Substitutions in a minibinder against a Bet v I/Major latex protein domain-containing protein

The target was a Bet v I/Major latex protein domain-containing protein from Spermatophyta.

Target sequence: METMKGEVVLNIPSEKAWEMYRNNEILSKINPDLLSAAEYIQGDGAPGSLRLFKLGPAIRNYVKESVEKIEKVETGRSVTYEVIGGDLKEMYDPYRVTFSFIPIEGDNNVNKCIAEWKAEFKVSAPATPPPEKAKDAALRFLKSFDNFQLSY

Starting binder sequence: MTREEAEAKLEEKEDESSKIIAKMARIVQNYPEDDPAAIKELAKLKAEHKVVKAEIKELEEMLAQ

Backbone model:
């Protein structure tokens, strides 16, 4: 079992980033080139829910779609899911992701947060590299929250 | 086949792919992993999905020309 992490600083409060992340209608509009659709195919976002992501043109040559089983929700803080379907499942099994939105301490940081992506995975196919492409896409998507918030 | 017809067919096949993946995911979620009927249905859906993915790839290559 291996771990890969990445983070970006967002210029929005963690509570706002959390609300955007948890709203599938907002998620599909933040950066359609990376994520073109998000919907629950079972449940409503609580642990045990299944969510289908359709990836956008910028990354579809790597991953076209993904099904996530939500395993843990720390309200206002993080979501952990396992990918149980789609292209990533063919490369990594298990493949578990945690997205976190973390307040930055200090008076000057009330309108900022750290958005973190963490993957816990095992390579399941020969010669498959660690998921650097997935990390890059996730971090670019998280950073897009800044641009969407400014225009929304 | 015109470009417009190929684009429409690609959208149709991508929808079909998503439906197959959703069916597989619901089986994985709702049935024990050693359930013989679930194993058989998953194998069938995986084979169907492989055909649809090949069709999508062919359409994407056609549209890239």

All structures and binding outcomes described here were computed by a model, and none was measured.

1. Asp replaced Glu14 and Leu replaced Arg26 in the binder's first helix. Together, Glu14→Asp and Arg26→Leu left the predicted hold on the target tighter than that of the starting design. Asp14 kept the salt bridge to target Arg60. Arg26 had only grazed target Ile41, Gln42 and Leu50, whereas Leu26 packed against Ile41 and Gln42. Leucine may suit this partly nonpolar patch, although neither substitution was tested alone. This variant became the reference, the best design so far and the basis for subsequent trials.

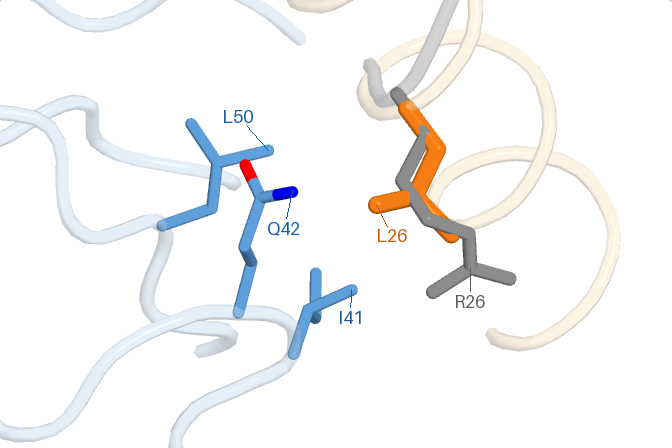
Arg26→Leu beside target Ile41, Gln42 and Leu50, with the old side chain gray, the new one orange and target residues blue. The close-ups each come from a single predicted structure, whose polar contacts are dashed; the discussion ignores those that don't recur across predictions.

2. With Ile21→Ser introduced in the first helix, predicted affinity fell. Ile21 had rested against target Glu65 and Val67. Serine formed a hydrogen bond to Glu65, but this apparently did not repay the lost packing of the larger, nonpolar side chain. Ile21 was retained.

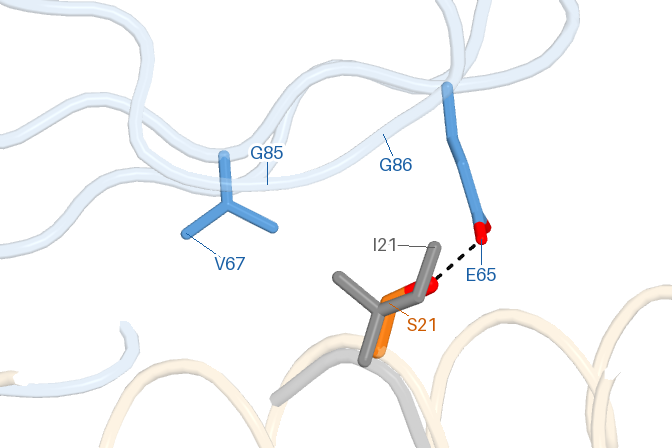
Ile21→Ser with target Glu65, Val67, Gly85 and Gly86.

3. Here Ser17→Tyr and Leu26→Tyr, both in the first helix, lowered modelled binding. Ser17 had hydrogen-bonded to target Glu65, and Leu26 had lain against target Ile41 and Gln42. The variant could not be placed reliably on the target. Crowding by either ring was a possible cause, and neither substitution was kept.

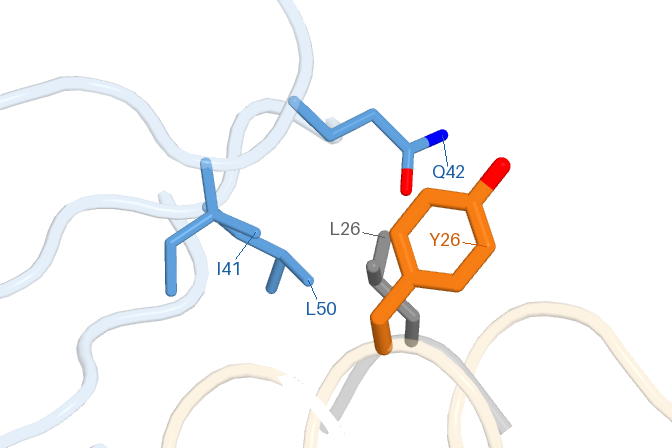
Leu26→Tyr near target Ile41, Gln42 and Leu50.

4. Lys53→Glu, in the second helix, was predicted to impair binding. Lys53 had formed salt bridges with target Asp87 and Glu90, whereas glutamate put a negative charge near target Glu65 and Asp87. Binder Glu60 also lost its salt bridge to target Lys64. Repulsion from the acidic patch was the likely cause, and the reference kept lysine.

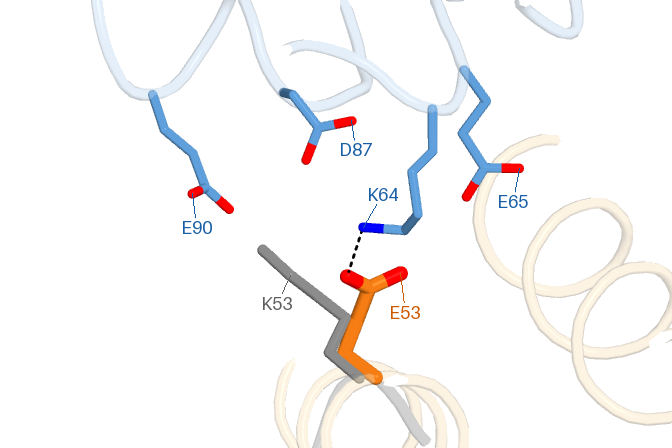
Lys53→Glu with target Lys64, Glu65, Asp87 and Glu90.

5. The Asp15→Phe variant showed greatly reduced binding in the prediction. Asp15, in the first helix, had made a salt bridge to target Lys54, which an uncharged ring cannot do. No dependable binding geometry emerged, so the cost of losing the charge could not be separated from that of adding bulk. Asp15 stayed.

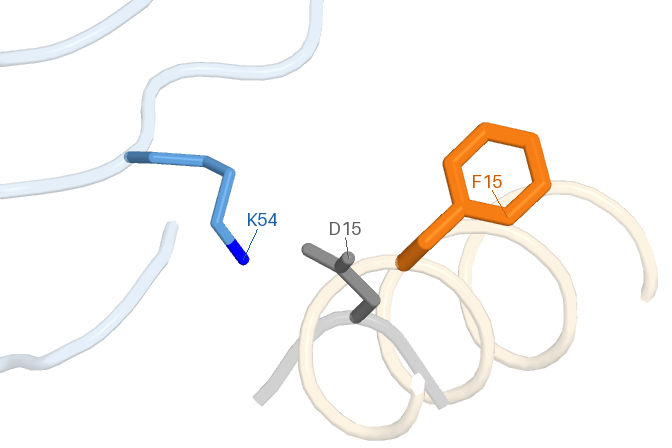
Asp15→Phe beside target Lys54.

6. In comparison to the reference, the binder carrying Leu26→Thr showed a loss of computed affinity. Leucine's packing against target Ile41 and Gln42 gave way to marginal contact with Gln42 and Leu50, and binder Gln29 lost its hydrogen bond to target Gln42. The shorter, more polar threonine seemed unable to cover this patch and was dropped.

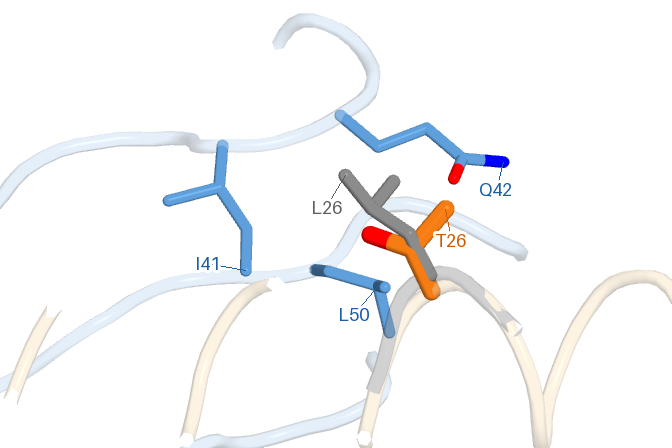
Leu26→Thr with target Ile41, Gln42 and Leu50.

7. Gln29→Asn, late in the first helix, left the modelled hold on the target tighter. The shorter amide preserved the hydrogen bonds to target Gln42 and Lys69 and the packing against Leu50 and Lys69, but gave up the bond to the backbone of target Gly48. Binder Asn30 gained a hydrogen bond to target Gln42, while binder Ile21 lost its packing against target Val67. The shorter side chain may have let this end of the helix settle more favorably. The variant became the reference.

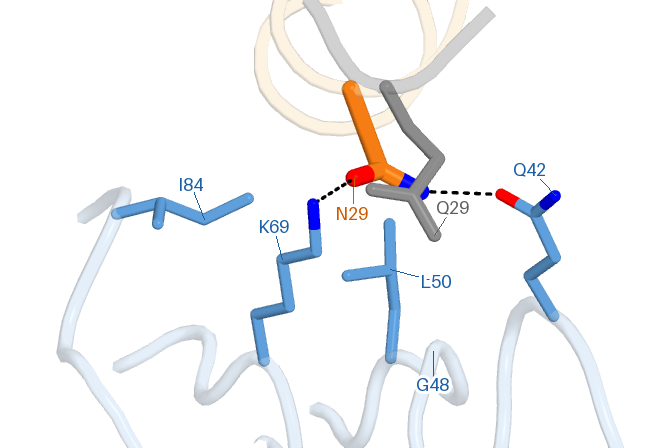
Gln29→Asn among target Gln42, Gly48, Leu50, Lys69 and Ile84.

8. With Leu26→Asp introduced, predicted affinity fell sharply. Leu26 had packed against target Gln42 in the reference, and the variant's position on the target was uncertain. As with threonine, a short polar group seemed a poor substitute here, perhaps with the added cost of stripping water from a charge. Leucine remained.

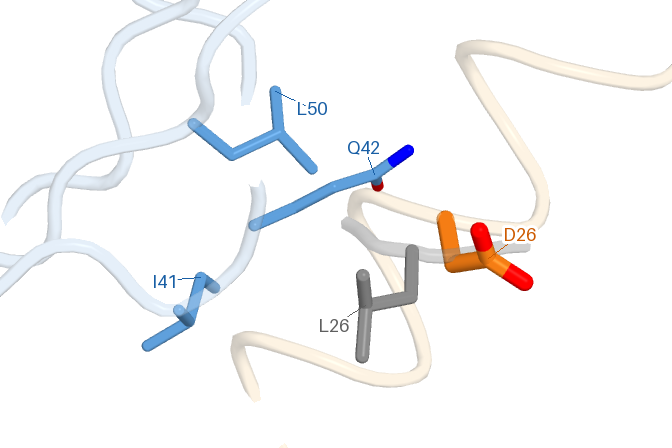
Leu26→Asp beside target Ile41, Gln42 and Leu50.

9. Here Ser17→Gly in the first helix and Glu60→Gln in the second raised computed binding. Ser17's hydrogen bond to target Glu65 dwindled to a faint contact. Glu60 had formed a salt bridge with target Lys64, whereas Gln60 only brushed target Asn61 and Lys64. Binder Lys53 also lost its salt bridge to target Glu90. These losses did not explain the gain, and neither substitution could be credited alone. Both entered the reference.

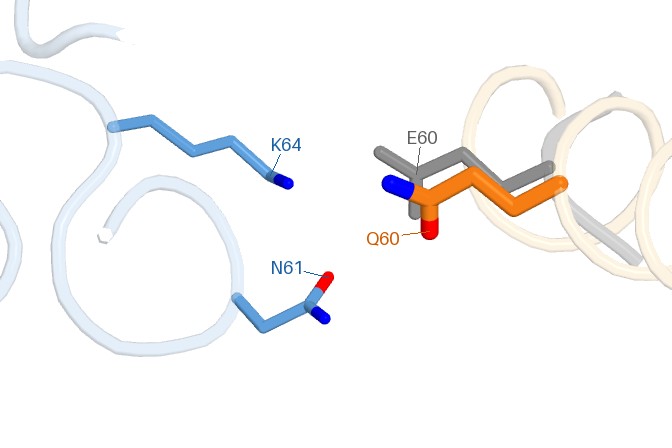
Glu60→Gln with target Asn61 and Lys64.

10. Ala25→Tyr, in the first helix, was predicted to impair binding severely. Alanine had sat against target Val67 and Ile84, and tyrosine extended that contact to Gly85. Binder Asp14 gained a salt bridge to target Lys54, but binder Ser18 lost its packing against Lys54 and its hydrogen bond to target Glu65, and binder Ile21 came away from Glu65. The ring probably levered the neighboring helical turns out of position. It was not kept.

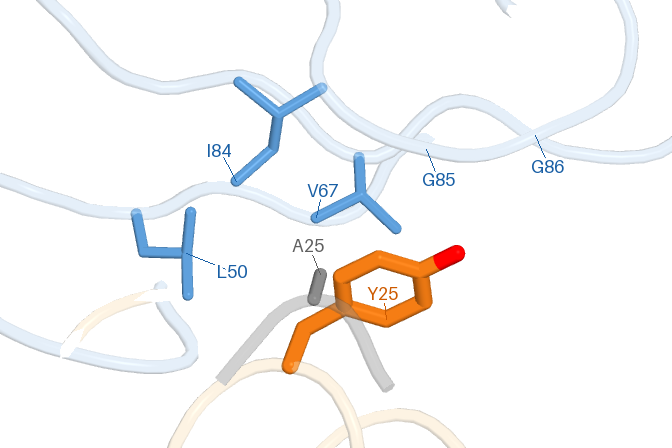
Ala25→Tyr among target Leu50, Val67, Ile84, Gly85 and Gly86.

11. The Ala22→Phe variant showed much weaker predicted binding. Ala22, in the first helix, had packed against target Ile41. With phenylalanine the model found no trustworthy arrangement of the complex, suggesting that a space fitting a methyl group could not take a ring. The reference was unchanged.

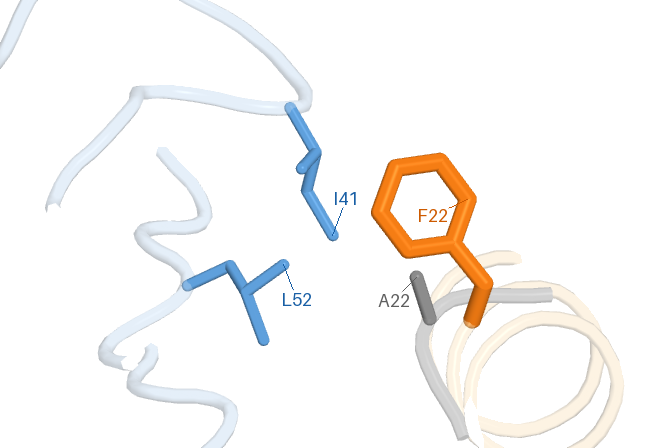
Ala22→Phe near target Ile41 and Leu52.

12. In comparison to the reference, the binder carrying Asp14→Tyr showed a gain in predicted affinity. By this stage Asp14 made only glancing contact with target Arg60 and Lys64, and tyrosine packed against them, plausibly because a ring can lie along their long side chains. Binder Glu11 gained a salt bridge to target Arg60, binder Ile21 settled against target Gly86, and binder Lys53 regained its salt bridge to target Glu90. Tyr14 was carried into the reference.

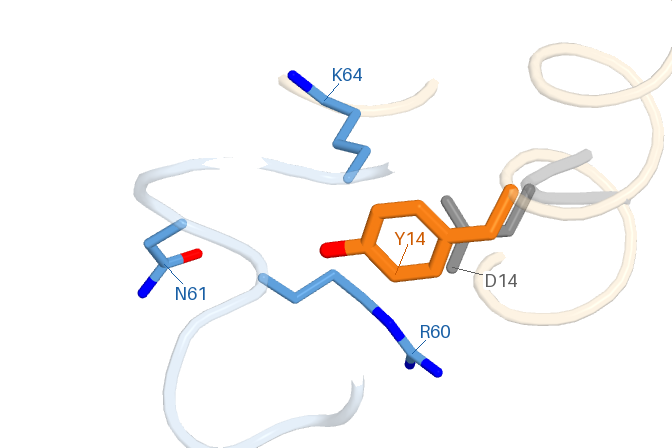
Asp14→Tyr with target Arg60, Asn61 and Lys64.

13. Asn30→Tyr, at the end of the first helix, left the computed hold on the target looser. Tyrosine hydrogen-bonded to target Gln42, as asparagine had, and also packed against it. However, binder Ile21 lost its packing against target Gly86, so the local gain may have come at the expense of the fit farther along the helix. Asn30 was retained.

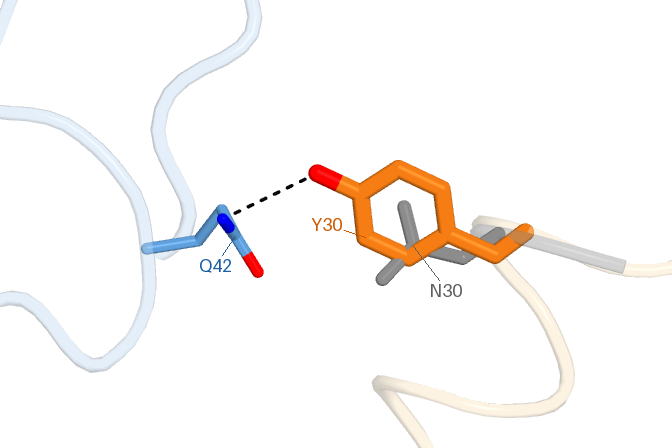
Asn30→Tyr beside target Gln42.

14. With Asn29→Trp introduced, modelled affinity fell steeply. Asn29 had packed against target Leu50 and Lys69 and hydrogen-bonded to Lys69. Tryptophan's contacts could not be assigned with confidence. Taken with the earlier advantage of asparagine over glutamine, the result suggested a site suited to a compact polar group, and Asn29 stayed.

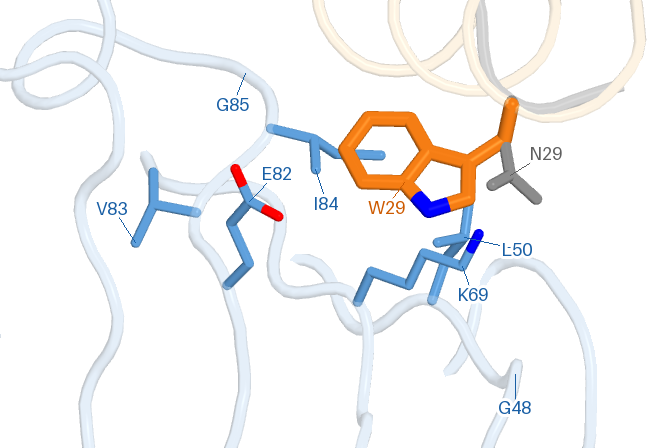
Asn29→Trp, laid onto the earlier design's pose, with target residues including Gly48, Leu50, Lys69 and Ile84.

15. Here Ala22→Trp and Leu26→Asp greatly lowered predicted binding. Ala22 had lightly contacted target Ile41, Leu52 and Val67, while Leu26 had packed against target Ile41 and Gln42. The variant had no reliable placement. A ring at binder position 22 and aspartate at 26 had each been unfavorable alone, so either substitution could have contributed. Both were discarded.

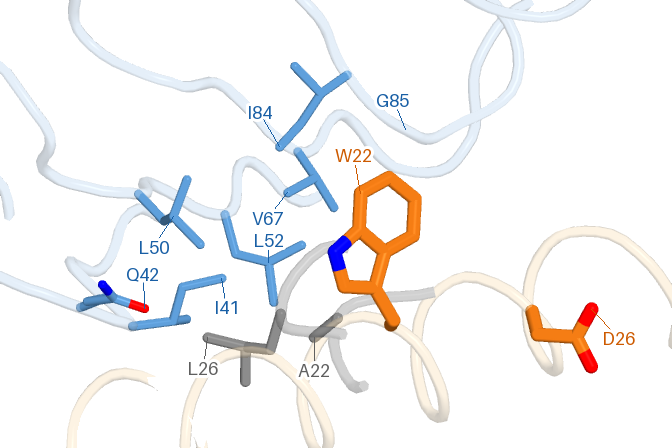
Ala22→Trp and Leu26→Asp with target residues including Ile41, Gln42, Leu50, Leu52 and Val67.

16. Ser18→Ala and Leu26→Met, both in the first helix, were predicted to make little difference to binding. Ala18 kept serine's packing against target Lys54 and Glu65 without the hydrogen bond to Glu65. Met26 packed against target Ile41 but no longer against Gln42. A small residue at 18 and a sizeable nonpolar one at 26 seemed sufficient, although opposing effects could have cancelled. The reference stood.

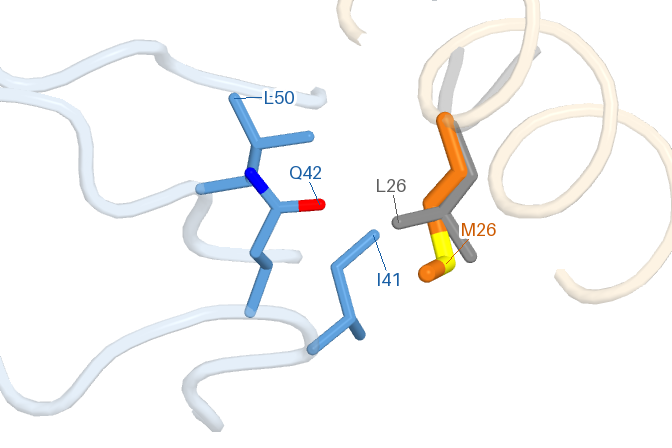
Leu26→Met near target Ile41, Gln42 and Leu50.

17. The Ser18→Asn variant showed strongly reduced binding in the model. Asparagine still lay against target Lys54 but lost serine's packing and hydrogen bond with target Glu65. Binder Asp15 lost its salt bridge to target Lys54, and binder Ile21 its packing against target Gly86. Because the variant containing Ala18 had managed without the hydrogen bond, extra size was the likelier cause. Serine was kept.

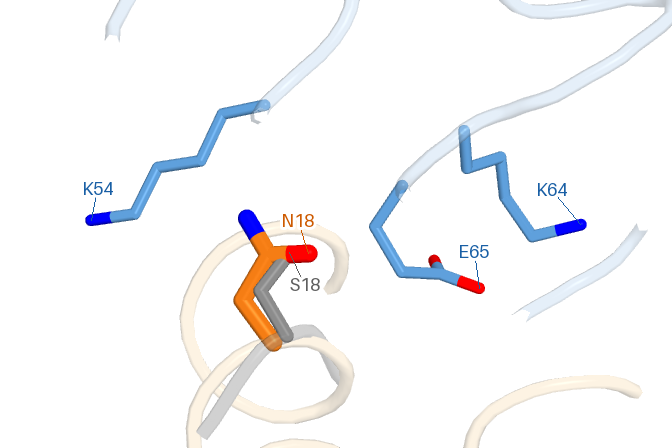
Ser18→Asn with target Lys54, Lys64 and Glu65.

18. In comparison to the reference, the binder carrying Ala25→Val and Asn30→Tyr showed a large loss of expected affinity. Ala25 had rested against target Val67 and Ile84, and Asn30 had hydrogen-bonded to target Gln42. The new complex was too uncertain to interpret. Tyr30 alone had cost less, which suggested that the branched valine added to the penalty, perhaps through crowding. Neither substitution was adopted.

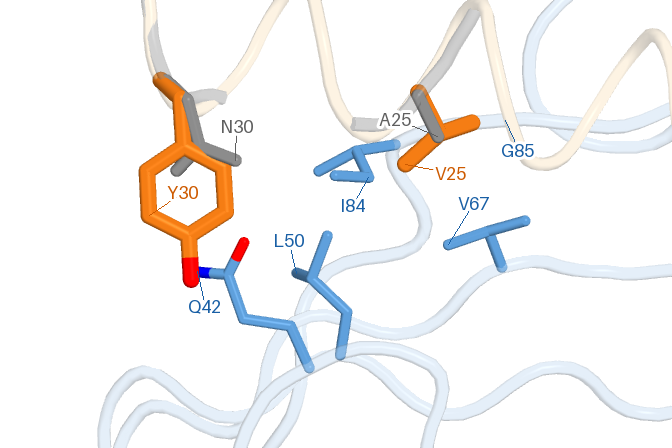
Ala25→Val and Asn30→Tyr, laid onto the earlier design's pose, with target Gln42, Leu50, Val67, Ile84 and Gly85.

19. Ile21→Tyr was predicted to impair binding greatly. Ile21 had packed against target Glu65 and Gly86, and the model could not settle on a placement for the variant. Since serine had also been unfavorable, this position appeared to prefer a medium-sized nonpolar side chain. Isoleucine remained.

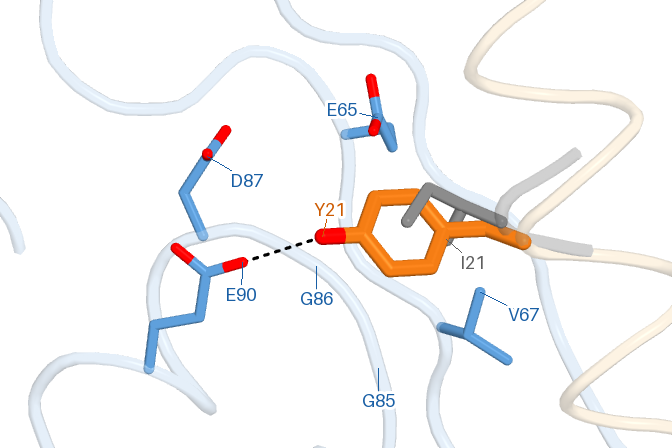
Ile21→Tyr among target Glu65, Val67, Gly85, Gly86, Asp87 and Glu90.

The best design overall was the reference from trial 12, whose predicted binding was far better than that of the starting design. Relative to the start, it carried Glu14→Tyr, Ser17→Gly, Arg26→Leu, Gln29→Asn and Glu60→Gln, and its interface was modelled with confidence.

Final binder sequence: MTREEAEAKLEEKYDEGSKIIAKMALIVNNYPEDDPAAIKELAKLKAEHKVVKAEIKELQEMLAQ

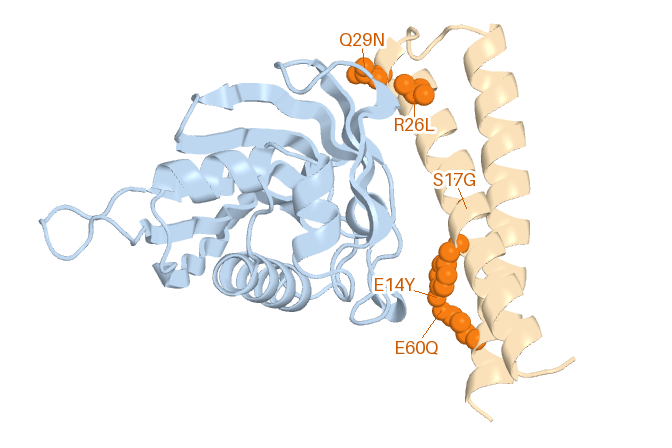
The whole final complex, with the target pale blue, the binder pale orange and the side chains that differ from the start as orange spheres.

Against this target, the predictions favored a closely seated first helix. Its middle did best with small side chains at binder positions 18, 22 and 25: serine, or possibly alanine, against target Lys54 and Glu65, alanine near target Ile41, and alanine against target Val67 and Ile84. Larger aliphatic residues completed the fit, with binder Ile21 against target Glu65 and Gly86, and binder Leu26, or possibly methionine, against target Ile41. At one end of this surface, the aromatic binder Tyr14 was favored beside target Arg60 and Lys64. At the other, the compact amides of binder Asn29 and Asn30 hydrogen-bonded to target Lys69 and Gln42, respectively.

The predictions also favored complementary charges, pairing binder Asp15 with target Lys54 and binder Lys53 with target Glu90. The final model included a salt bridge from binder Glu11 to target Arg60 and a hydrogen bond from binder Gln60 to target Asn61, though no trial isolated the value of these residues or of binder Gly17. The changes to avoid in the binder were added bulk at 18, 22, 25, 29 or 30, serine or tyrosine at 21, a short polar or acidic residue at 26, a ring in place of the acid at 15, and a negative charge at 53. Extra local contact was not favored when it came with lost packing in the middle of the helix.